Engineer: The target is TusB, a sulfurtransferase complex subunit from Candidatus Methylospira mobilis, and the binder is a nanobody, numbered sequentially along its chain.

Target: MSTLHLLSQPQALEACLSRAEEGDVVLILGAGALVCRHPEKCATRINLQWRVMRDALEMHGITEARLPHSLQCIDYAAFVDLAAAASRCLSWF

Starting design: QVQLVESGGGLVQAGGSLRLSCAASGFTFPIIMMAWYRQAPGKEREWVAAIIIEPGVTKYADSVKGRFTISRDNAKNTVYLQMNSLKPEDTAVYYCYVLADQQYWGQGTQVTVSA

Predicted structure:
């Protein structure tokens, strides 16, 4: 069973990572996309599944092609699928 | 505390319509997504329709596109599912779902569509 973590503000990253467990999914949305300007913190947690909303990247001028492969860009259909599959969802803001 | 109150289920003939409502109350955190899921006998629960509150995006399962409409009342934190052109395969328990600080599920309402 895995938790879906929603990261909507960059300053909540450390709190999110303190709670995230192996196999959990972190979905970056809204202003949370600012963490993608410095993705090295995400890259050091390879035991997590990382996703980022495409519209969040676009809103903050972040180029999808420059992100590490571990940070998968998704649309809202995939967001709904993640929420449906998760046993728990937590929001970080 | 948090309450989800579902209504509108029932028995209807194929081709008919029903409107489900889910009133959400007791939330102290912003709601991110409201949705409807359903579970038919012997099947896994599946999502039907969702609304992402910001930026207001709606999504539908392929099986219900063009027949079902999800909407919400901004003032009341109430989500609706308008179900038109109902088919026997739409028979299921329909669950309200709200994502805010965490996920919340309603108790479910039965929809039965007779041939």

How does it sit?

Analyst: The structures and the effects of each mutation are all inferred from computer predictions, not measured. The nanobody covers a largely hydrophobic target helix and a neighbouring strand. CDR2 residues Ile52, Pro55 and Val57 gather around target Tyr76, while the framework meets target Ala77, Val80 and Ala84. In CDR1, Phe29 rests on target Phe93 and Ile32 on target Phe79. CDR3 lays Leu99 against target Leu6, Phe79 and Cys89, and hydrogen-bonds along the target's strand through Ala100, Asp101 and Gln103.

Engineer: What does Pro55→Ile do in the binder's CDR2?

Analyst: It ranks lower than the start. Isoleucine still lies against target Tyr76, and binder Met33 gains contact with target Val80, so lost packing is not the explanation. Proline's ring restricts the backbone and may help shape this loop.

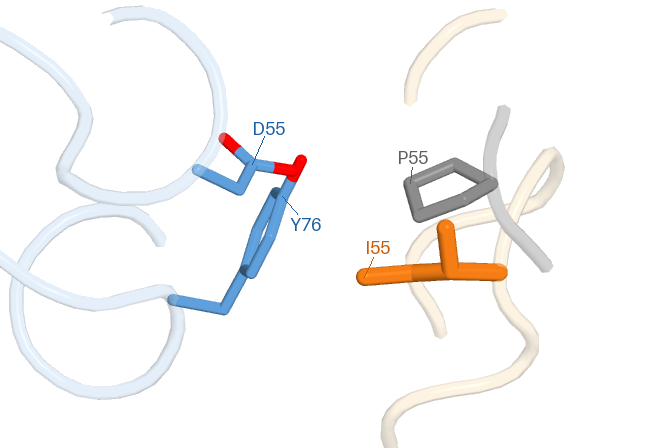
Pro55→Ile beside target Asp55 and Tyr76, with the old side chain gray, the new one orange and target residues blue. The close-ups each come from a single predicted structure, whose polar contacts are dashed; a bond that most other predictions lack is treated as absent in the text.

Engineer: And Ile32→Val in CDR1?

Analyst: The ranking is essentially unchanged. Valine is one carbon shorter but still reaches target Phe79, so either branched hydrophobic residue seems to serve. Ile32 stays.

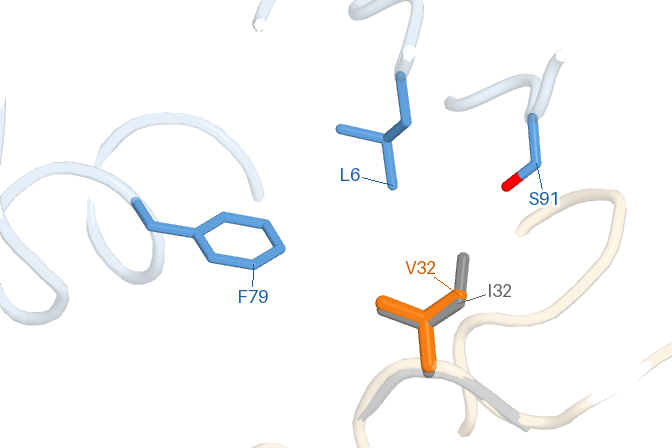
Ile32→Val with target Leu6, Phe79 and Ser91.

Engineer: What about Tyr97→Leu, at the base of CDR3?

Analyst: That variant is predicted to bind more weakly. Tyrosine only grazes target Ala83 and Cys89, and leucine makes no consistent contact at all. Binder Ala50 also loses target Val80, suggesting a small change in how the nanobody sits.

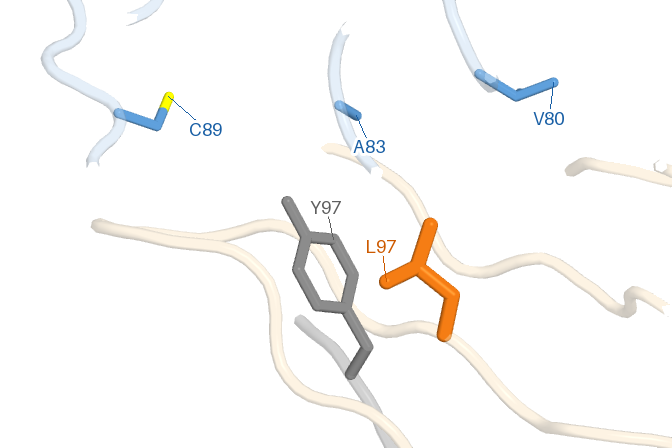
Tyr97→Leu with target Val80, Ala83 and Cys89.

Engineer: How does Gln103→Tyr fare?

Analyst: It ranks far lower. Glutamine hydrogen-bonds to the backbone of target Ser87 and Cys89 and lies against Arg88 and Cys89. With tyrosine, the complex has no reliable predicted arrangement. A bulky ring probably cannot stand in for a slender amide against that backbone.

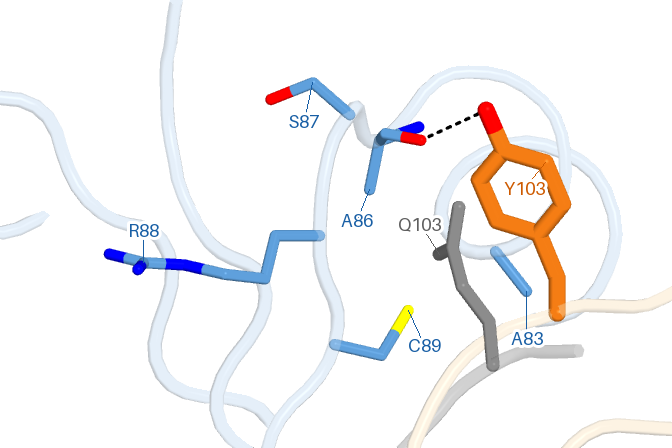
Gln103→Tyr with target Ala83 and Ala86 through Cys89.

Engineer: Suppose the mutation is Pro55→Ser.

Analyst: Affinity is expected to drop. The small, polar serine only brushes target Tyr76, where proline packed against it. Binder Pro30 picks up target Phe93, but Ala50 loses target Val80, and Gln103 loses both its bond to target Ser87 and its contact with Arg88. The effect seems to spread well beyond CDR2.

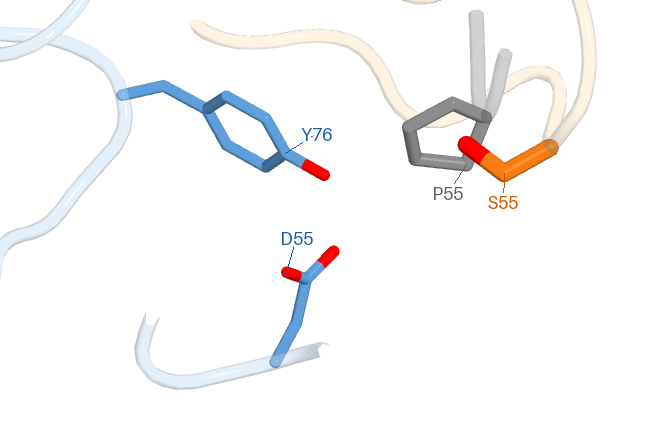
Pro55→Ser near target Asp55 and Tyr76.

Engineer: What happens with Asp101→Tyr in CDR3?

Analyst: It ranks below the running best, still the starting design. The residue's backbone hydrogen bond moves from target Ser91 to Cys89, while binder Gln103 loses its Cys89 bond and its Arg88 contact. Binder Lys59 also moves from target Ala77 to Tyr76. The ring adds no packing of its own, and may unsettle the loop.

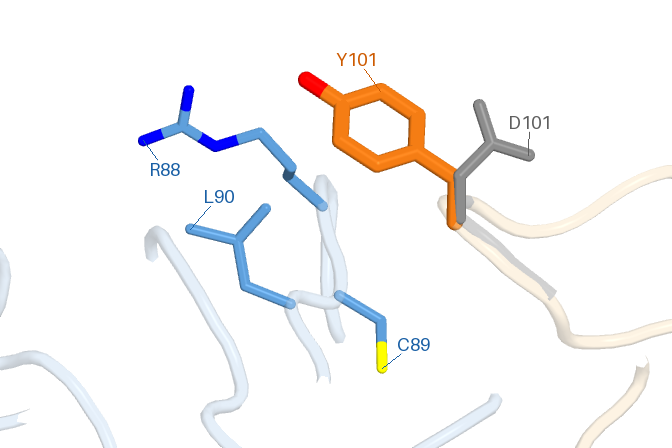
Asp101→Tyr with target Arg88, Cys89 and Leu90, the old binder laid onto the new pose.

Engineer: And Val57→Ser in CDR2?

Analyst: Weaker binding is predicted. Valine sits against target Tyr76, whereas serine hardly reaches it. Replacing a nonpolar side chain with a smaller polar one probably leaves the aromatic ring less well covered.

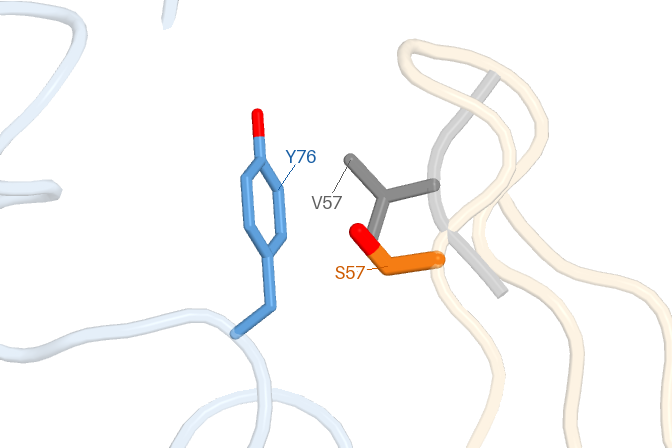
Val57→Ser beside target Tyr76.

Engineer: What about Pro55→Tyr?

Analyst: This one ranks lower. Tyrosine keeps the contact with target Tyr76, so the contacts do not explain the drop. As with isoleucine and serine, losing proline's backbone constraint is a plausible cause.

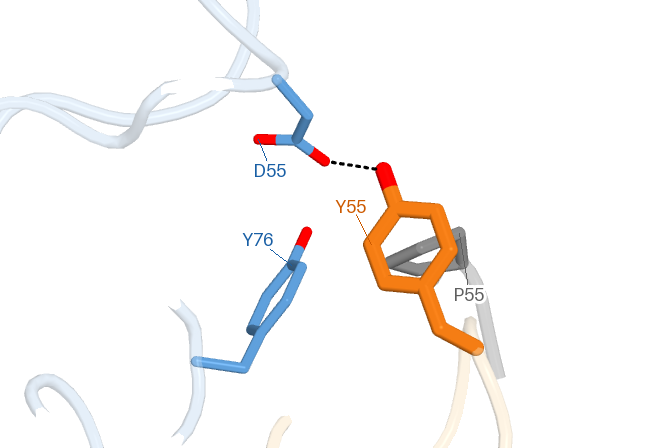
Pro55→Tyr near target Asp55 and Tyr76.

Engineer: Take Phe29→Gly, Pro55→Ala and Gln103→Glu together.

Analyst: The combination is expected to reduce affinity sharply. Glycine gives up the contact with target Phe93, while alanine still touches target Tyr76. Glutamate keeps its packing on target Arg88 and Cys89 and a bond to the Cys89 backbone, but loses the bond to Ser87. Unlike glutamine, a charged glutamate side chain cannot donate a hydrogen bond. That may matter, though the loss cannot be assigned to any one mutation.

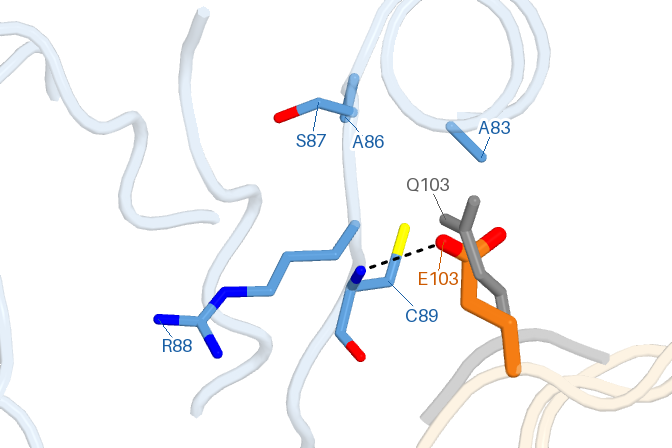
Gln103→Glu with target Ala83 and Ala86 through Cys89.

Engineer: And Ile52→Glu, Pro55→Leu and Val57→Thr, all in CDR2?

Analyst: That variant ranks much lower. All three original residues meet target Tyr76, and Ile52 also meets Phe79. After the change, the nanobody cannot be placed with confidence. Putting a charge and a hydroxyl against this aromatic patch is probably costly, but their effects cannot be separated from the loss of proline.

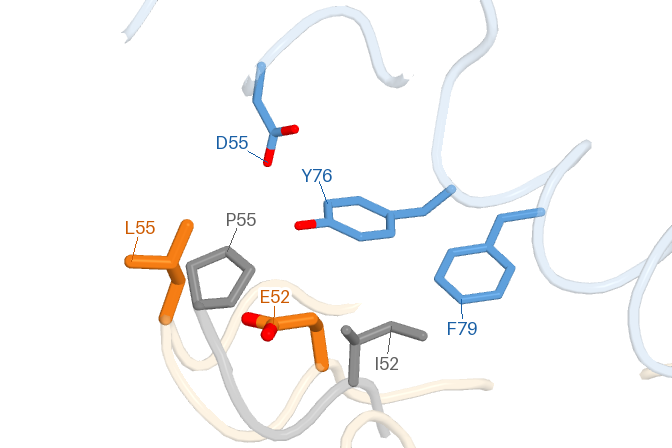
Ile52→Glu and Pro55→Leu with target Asp55, Tyr76 and Phe79.

Engineer: What does Pro55→Leu do alone?

Analyst: It is predicted to bind more weakly than the running best. Leucine contacts target Tyr76, but neighbouring binder Val57 no longer does. Branched, polar and aromatic replacements have all fallen short of proline, which points to loop shape as the likely reason.

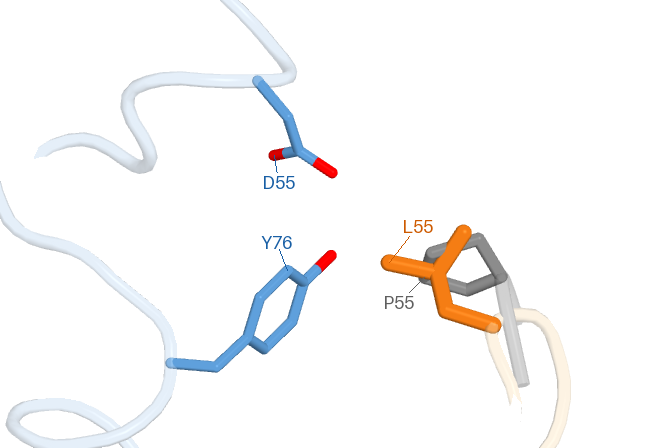
Pro55→Leu near target Asp55 and Tyr76.

Engineer: How about Tyr97→Val?

Analyst: The ranking falls. Valine loses tyrosine's faint contact with target Ala83 and Cys89, and binder Gln103 loses its bonds to the backbone of target Ser87 and Cys89. Like leucine, this shorter, purely nonpolar side chain offers the target nothing in return.

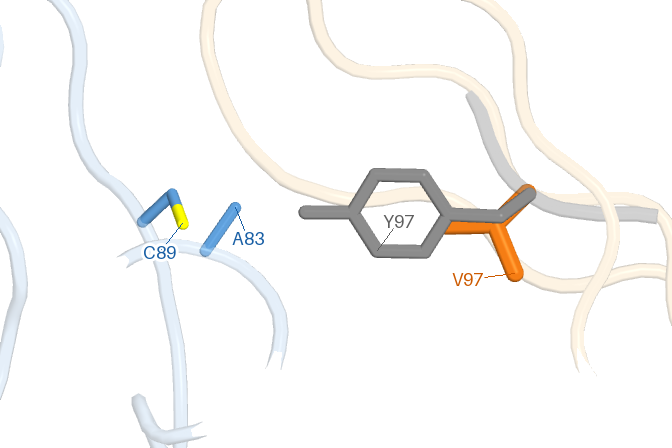
Tyr97→Val with target Ala83 and Cys89.

Engineer: What about Phe29→Gly, Ile52→Phe and Gln102→Arg as a set?

Analyst: Predicted binding stays about level, and none is carried forward. Glycine loses target Phe93. Phenylalanine keeps target Tyr76 and Phe79 and adds Val80, which binder Ala50 lets go. Arginine, like glutamine, only skims target Cys89 and Leu90. Gains and losses may cancel, but the Phe93 contact appears dispensable in this setting.

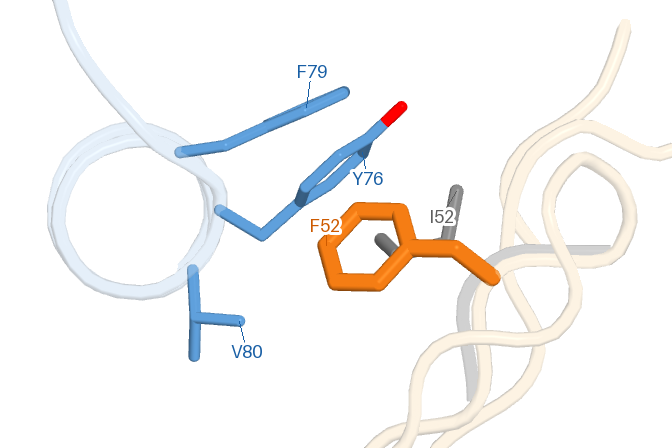
Ile52→Phe with target Tyr76, Phe79 and Val80.

Engineer: And Tyr97→Lys?

Analyst: It ranks higher and becomes the running best. Where tyrosine made only glancing contact, lysine hydrogen-bonds to the backbone of target Ala83. Carbonyls near the end of a helix often have room for a donor, and lysine's long, flexible side chain can supply one, as leucine and valine cannot. Binder Met33 also gains target Phe79 and Val80, and Gln103 now bonds to target Cys89 backbone to backbone.

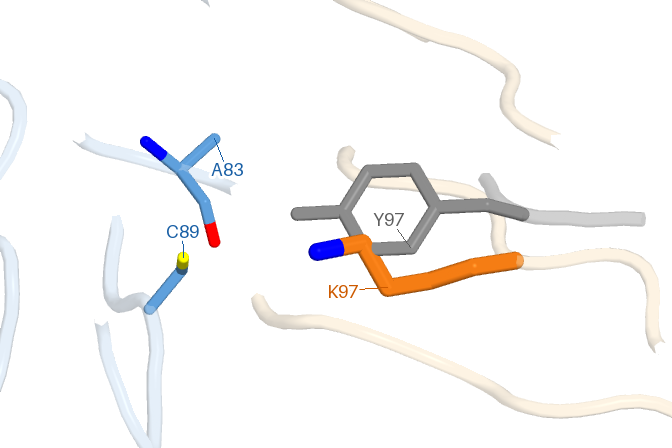
Tyr97→Lys with target Ala83 and Cys89.

Engineer: With Lys97 in place, what does Leu99→Gln do?

Analyst: It makes little difference to the ranking, so Leu99 stays. Glutamine leaves target Leu6 and Phe79, keeps Cys89, packs against Ala83 and bonds to the Ala86 backbone. The nanobody shifts: Met33 and Lys97 reach target Ala84, and Ile32 reaches Cys89. Meanwhile binder Phe29, Met33 and Trp47 lose target Phe93, Phe79 and Val80, respectively. It looks like an even trade of hydrophobic packing for polar contact.

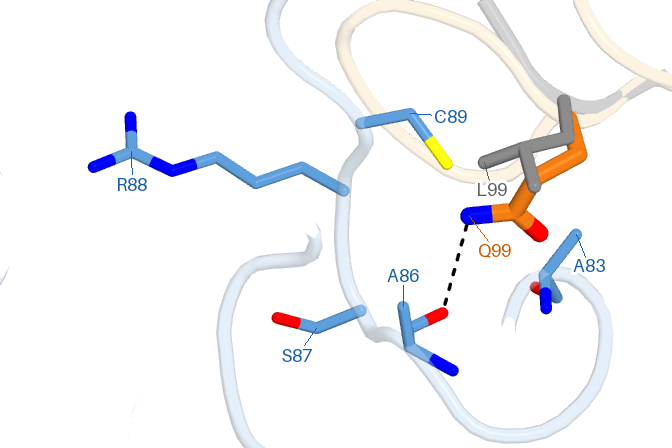
Leu99→Gln with target Ala83 and Ala86 through Cys89, the old binder laid onto the new pose.

Engineer: What comes of Val57→Tyr?

Analyst: It is predicted to bind more tightly, and joins Lys97 in the running best. Valine touches only target Tyr76, while tyrosine spans Tyr76, Ala77 and Val80, although binder Leu99 loses target Phe79. Together with the serine result, this suggests that position 57 benefits from covering more of the helix's nonpolar face.

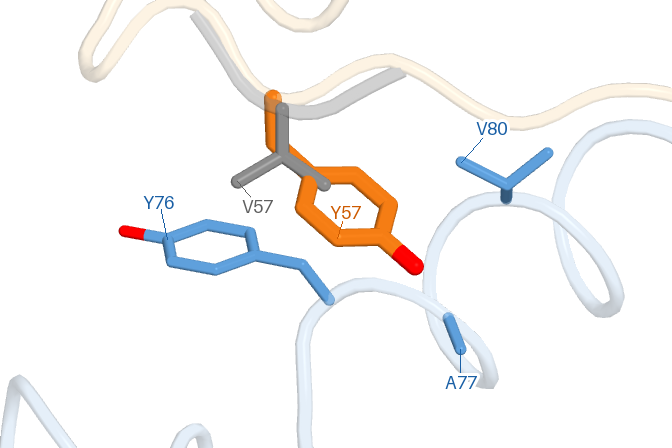
Val57→Tyr with target Tyr76, Ala77 and Val80.

Engineer: And Lys97→Asn, Leu99→Arg and Gln102→Tyr together?

Analyst: They are expected to enhance affinity, and all three enter the running best. Asparagine gives up lysine's bond to target Ala83. Arginine leaves target Leu6 and Cys89 and bonds to the backbone of both Ala83 and Ala86, so it seems to take over the donor role at the helix end. Tyrosine lies against target Arg88, where glutamine only skimmed Cys89 and Leu90.

The nanobody shifts as well. Binder Met33 trades target Phe79 for Ala84, Lys59 bonds to the target's Ala77 backbone, and Asp101 pairs with its Cys89 backbone. Binder Phe29 and Trp47 lose target Phe93 and Val80. No single mutation can be given the credit.

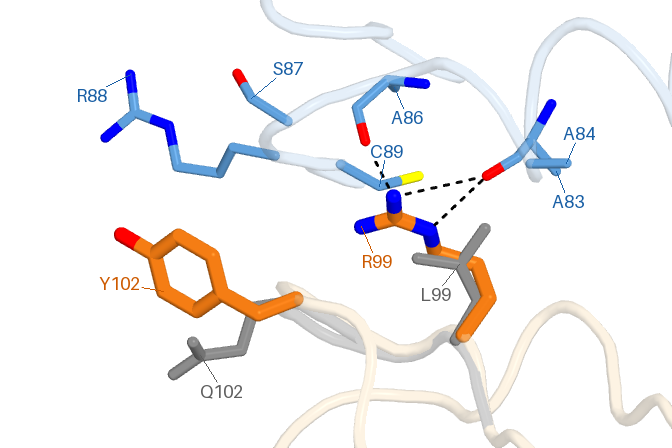
Leu99→Arg and Gln102→Tyr with target Ala83, Ala84 and Ala86 through Cys89, the old binder laid onto the new pose.

Engineer: What about Pro55→Ala, Tyr57→Val and Tyr102→Arg?

Analyst: That set ranks far below the running best. It alters the residues facing target Tyr76, Ala77, Val80 and Arg88, and no dependable binding arrangement emerges. Earlier variants favored proline at 55 and tyrosine at 57, and a new arginine could repel target Arg88, but each mutation's share is unknown.

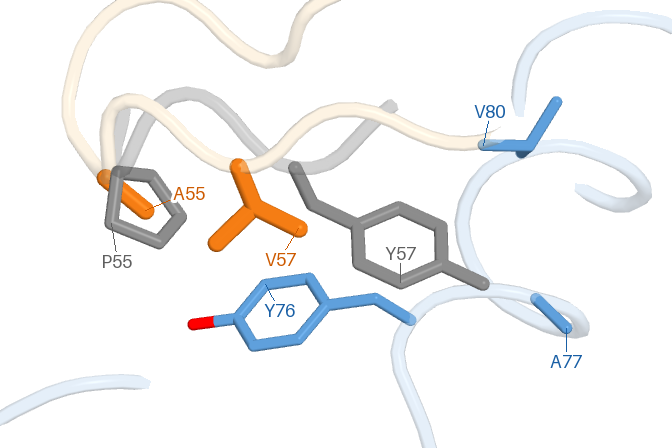
Tyr57→Val and Pro55→Ala with target Tyr76, Ala77 and Val80.

Engineer: Which design comes out best overall?

Analyst: The one carrying Val57→Tyr, Tyr97→Asn, Leu99→Arg and Gln102→Tyr. It ranks far above the start, and its interface is predicted with confidence.

Final design: QVQLVESGGGLVQAGGSLRLSCAASGFTFPIIMMAWYRQAPGKEREWVAAIIIEPGYTKYADSVKGRFTISRDNAKNTVYLQMNSLKPEDTAVYYCNVRADYQYWGQGTQVTVSA

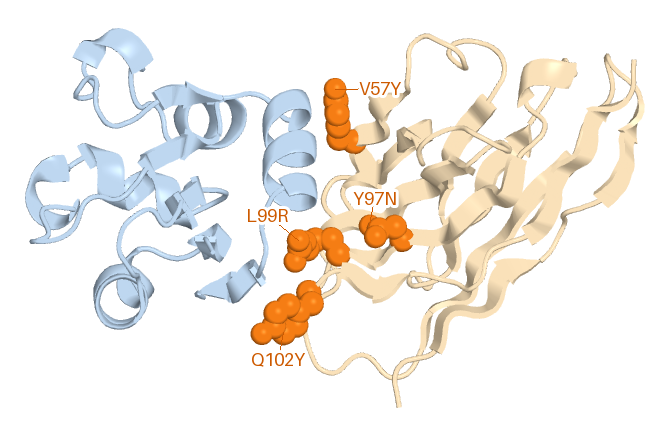
The whole final complex, with the target pale blue, the binder pale orange and side chains that differ from the start as orange spheres.

Engineer: So what does this target want from a binder?

Analyst: The predictions favor broad nonpolar cover over the target helix, from Tyr76 to Ala84. In the final design that comes from binder Ile32, Met33, Ile52, Pro55 and Tyr57, with proline preferred at 55 and a large aromatic at 57. Binder Lys59 adds a salt bridge to target Asp81.

At the helix end, they favor a long, positively charged donor reaching the target's Ala83 backbone, either Lys97 or Arg99, which also reaches Ala86. Alongside, binder Asp101 pairs with the backbone of target Cys89, Tyr102 covers target Arg88, and Gln103 bonds to the backbone of target Ala84.

They disfavor replacing binder Pro55, serine at 57, leucine or valine at 97, and tyrosine at 101 or 103. Adding charge against the target's aromatic patch also looks risky, though that was seen only in combination with other mutations.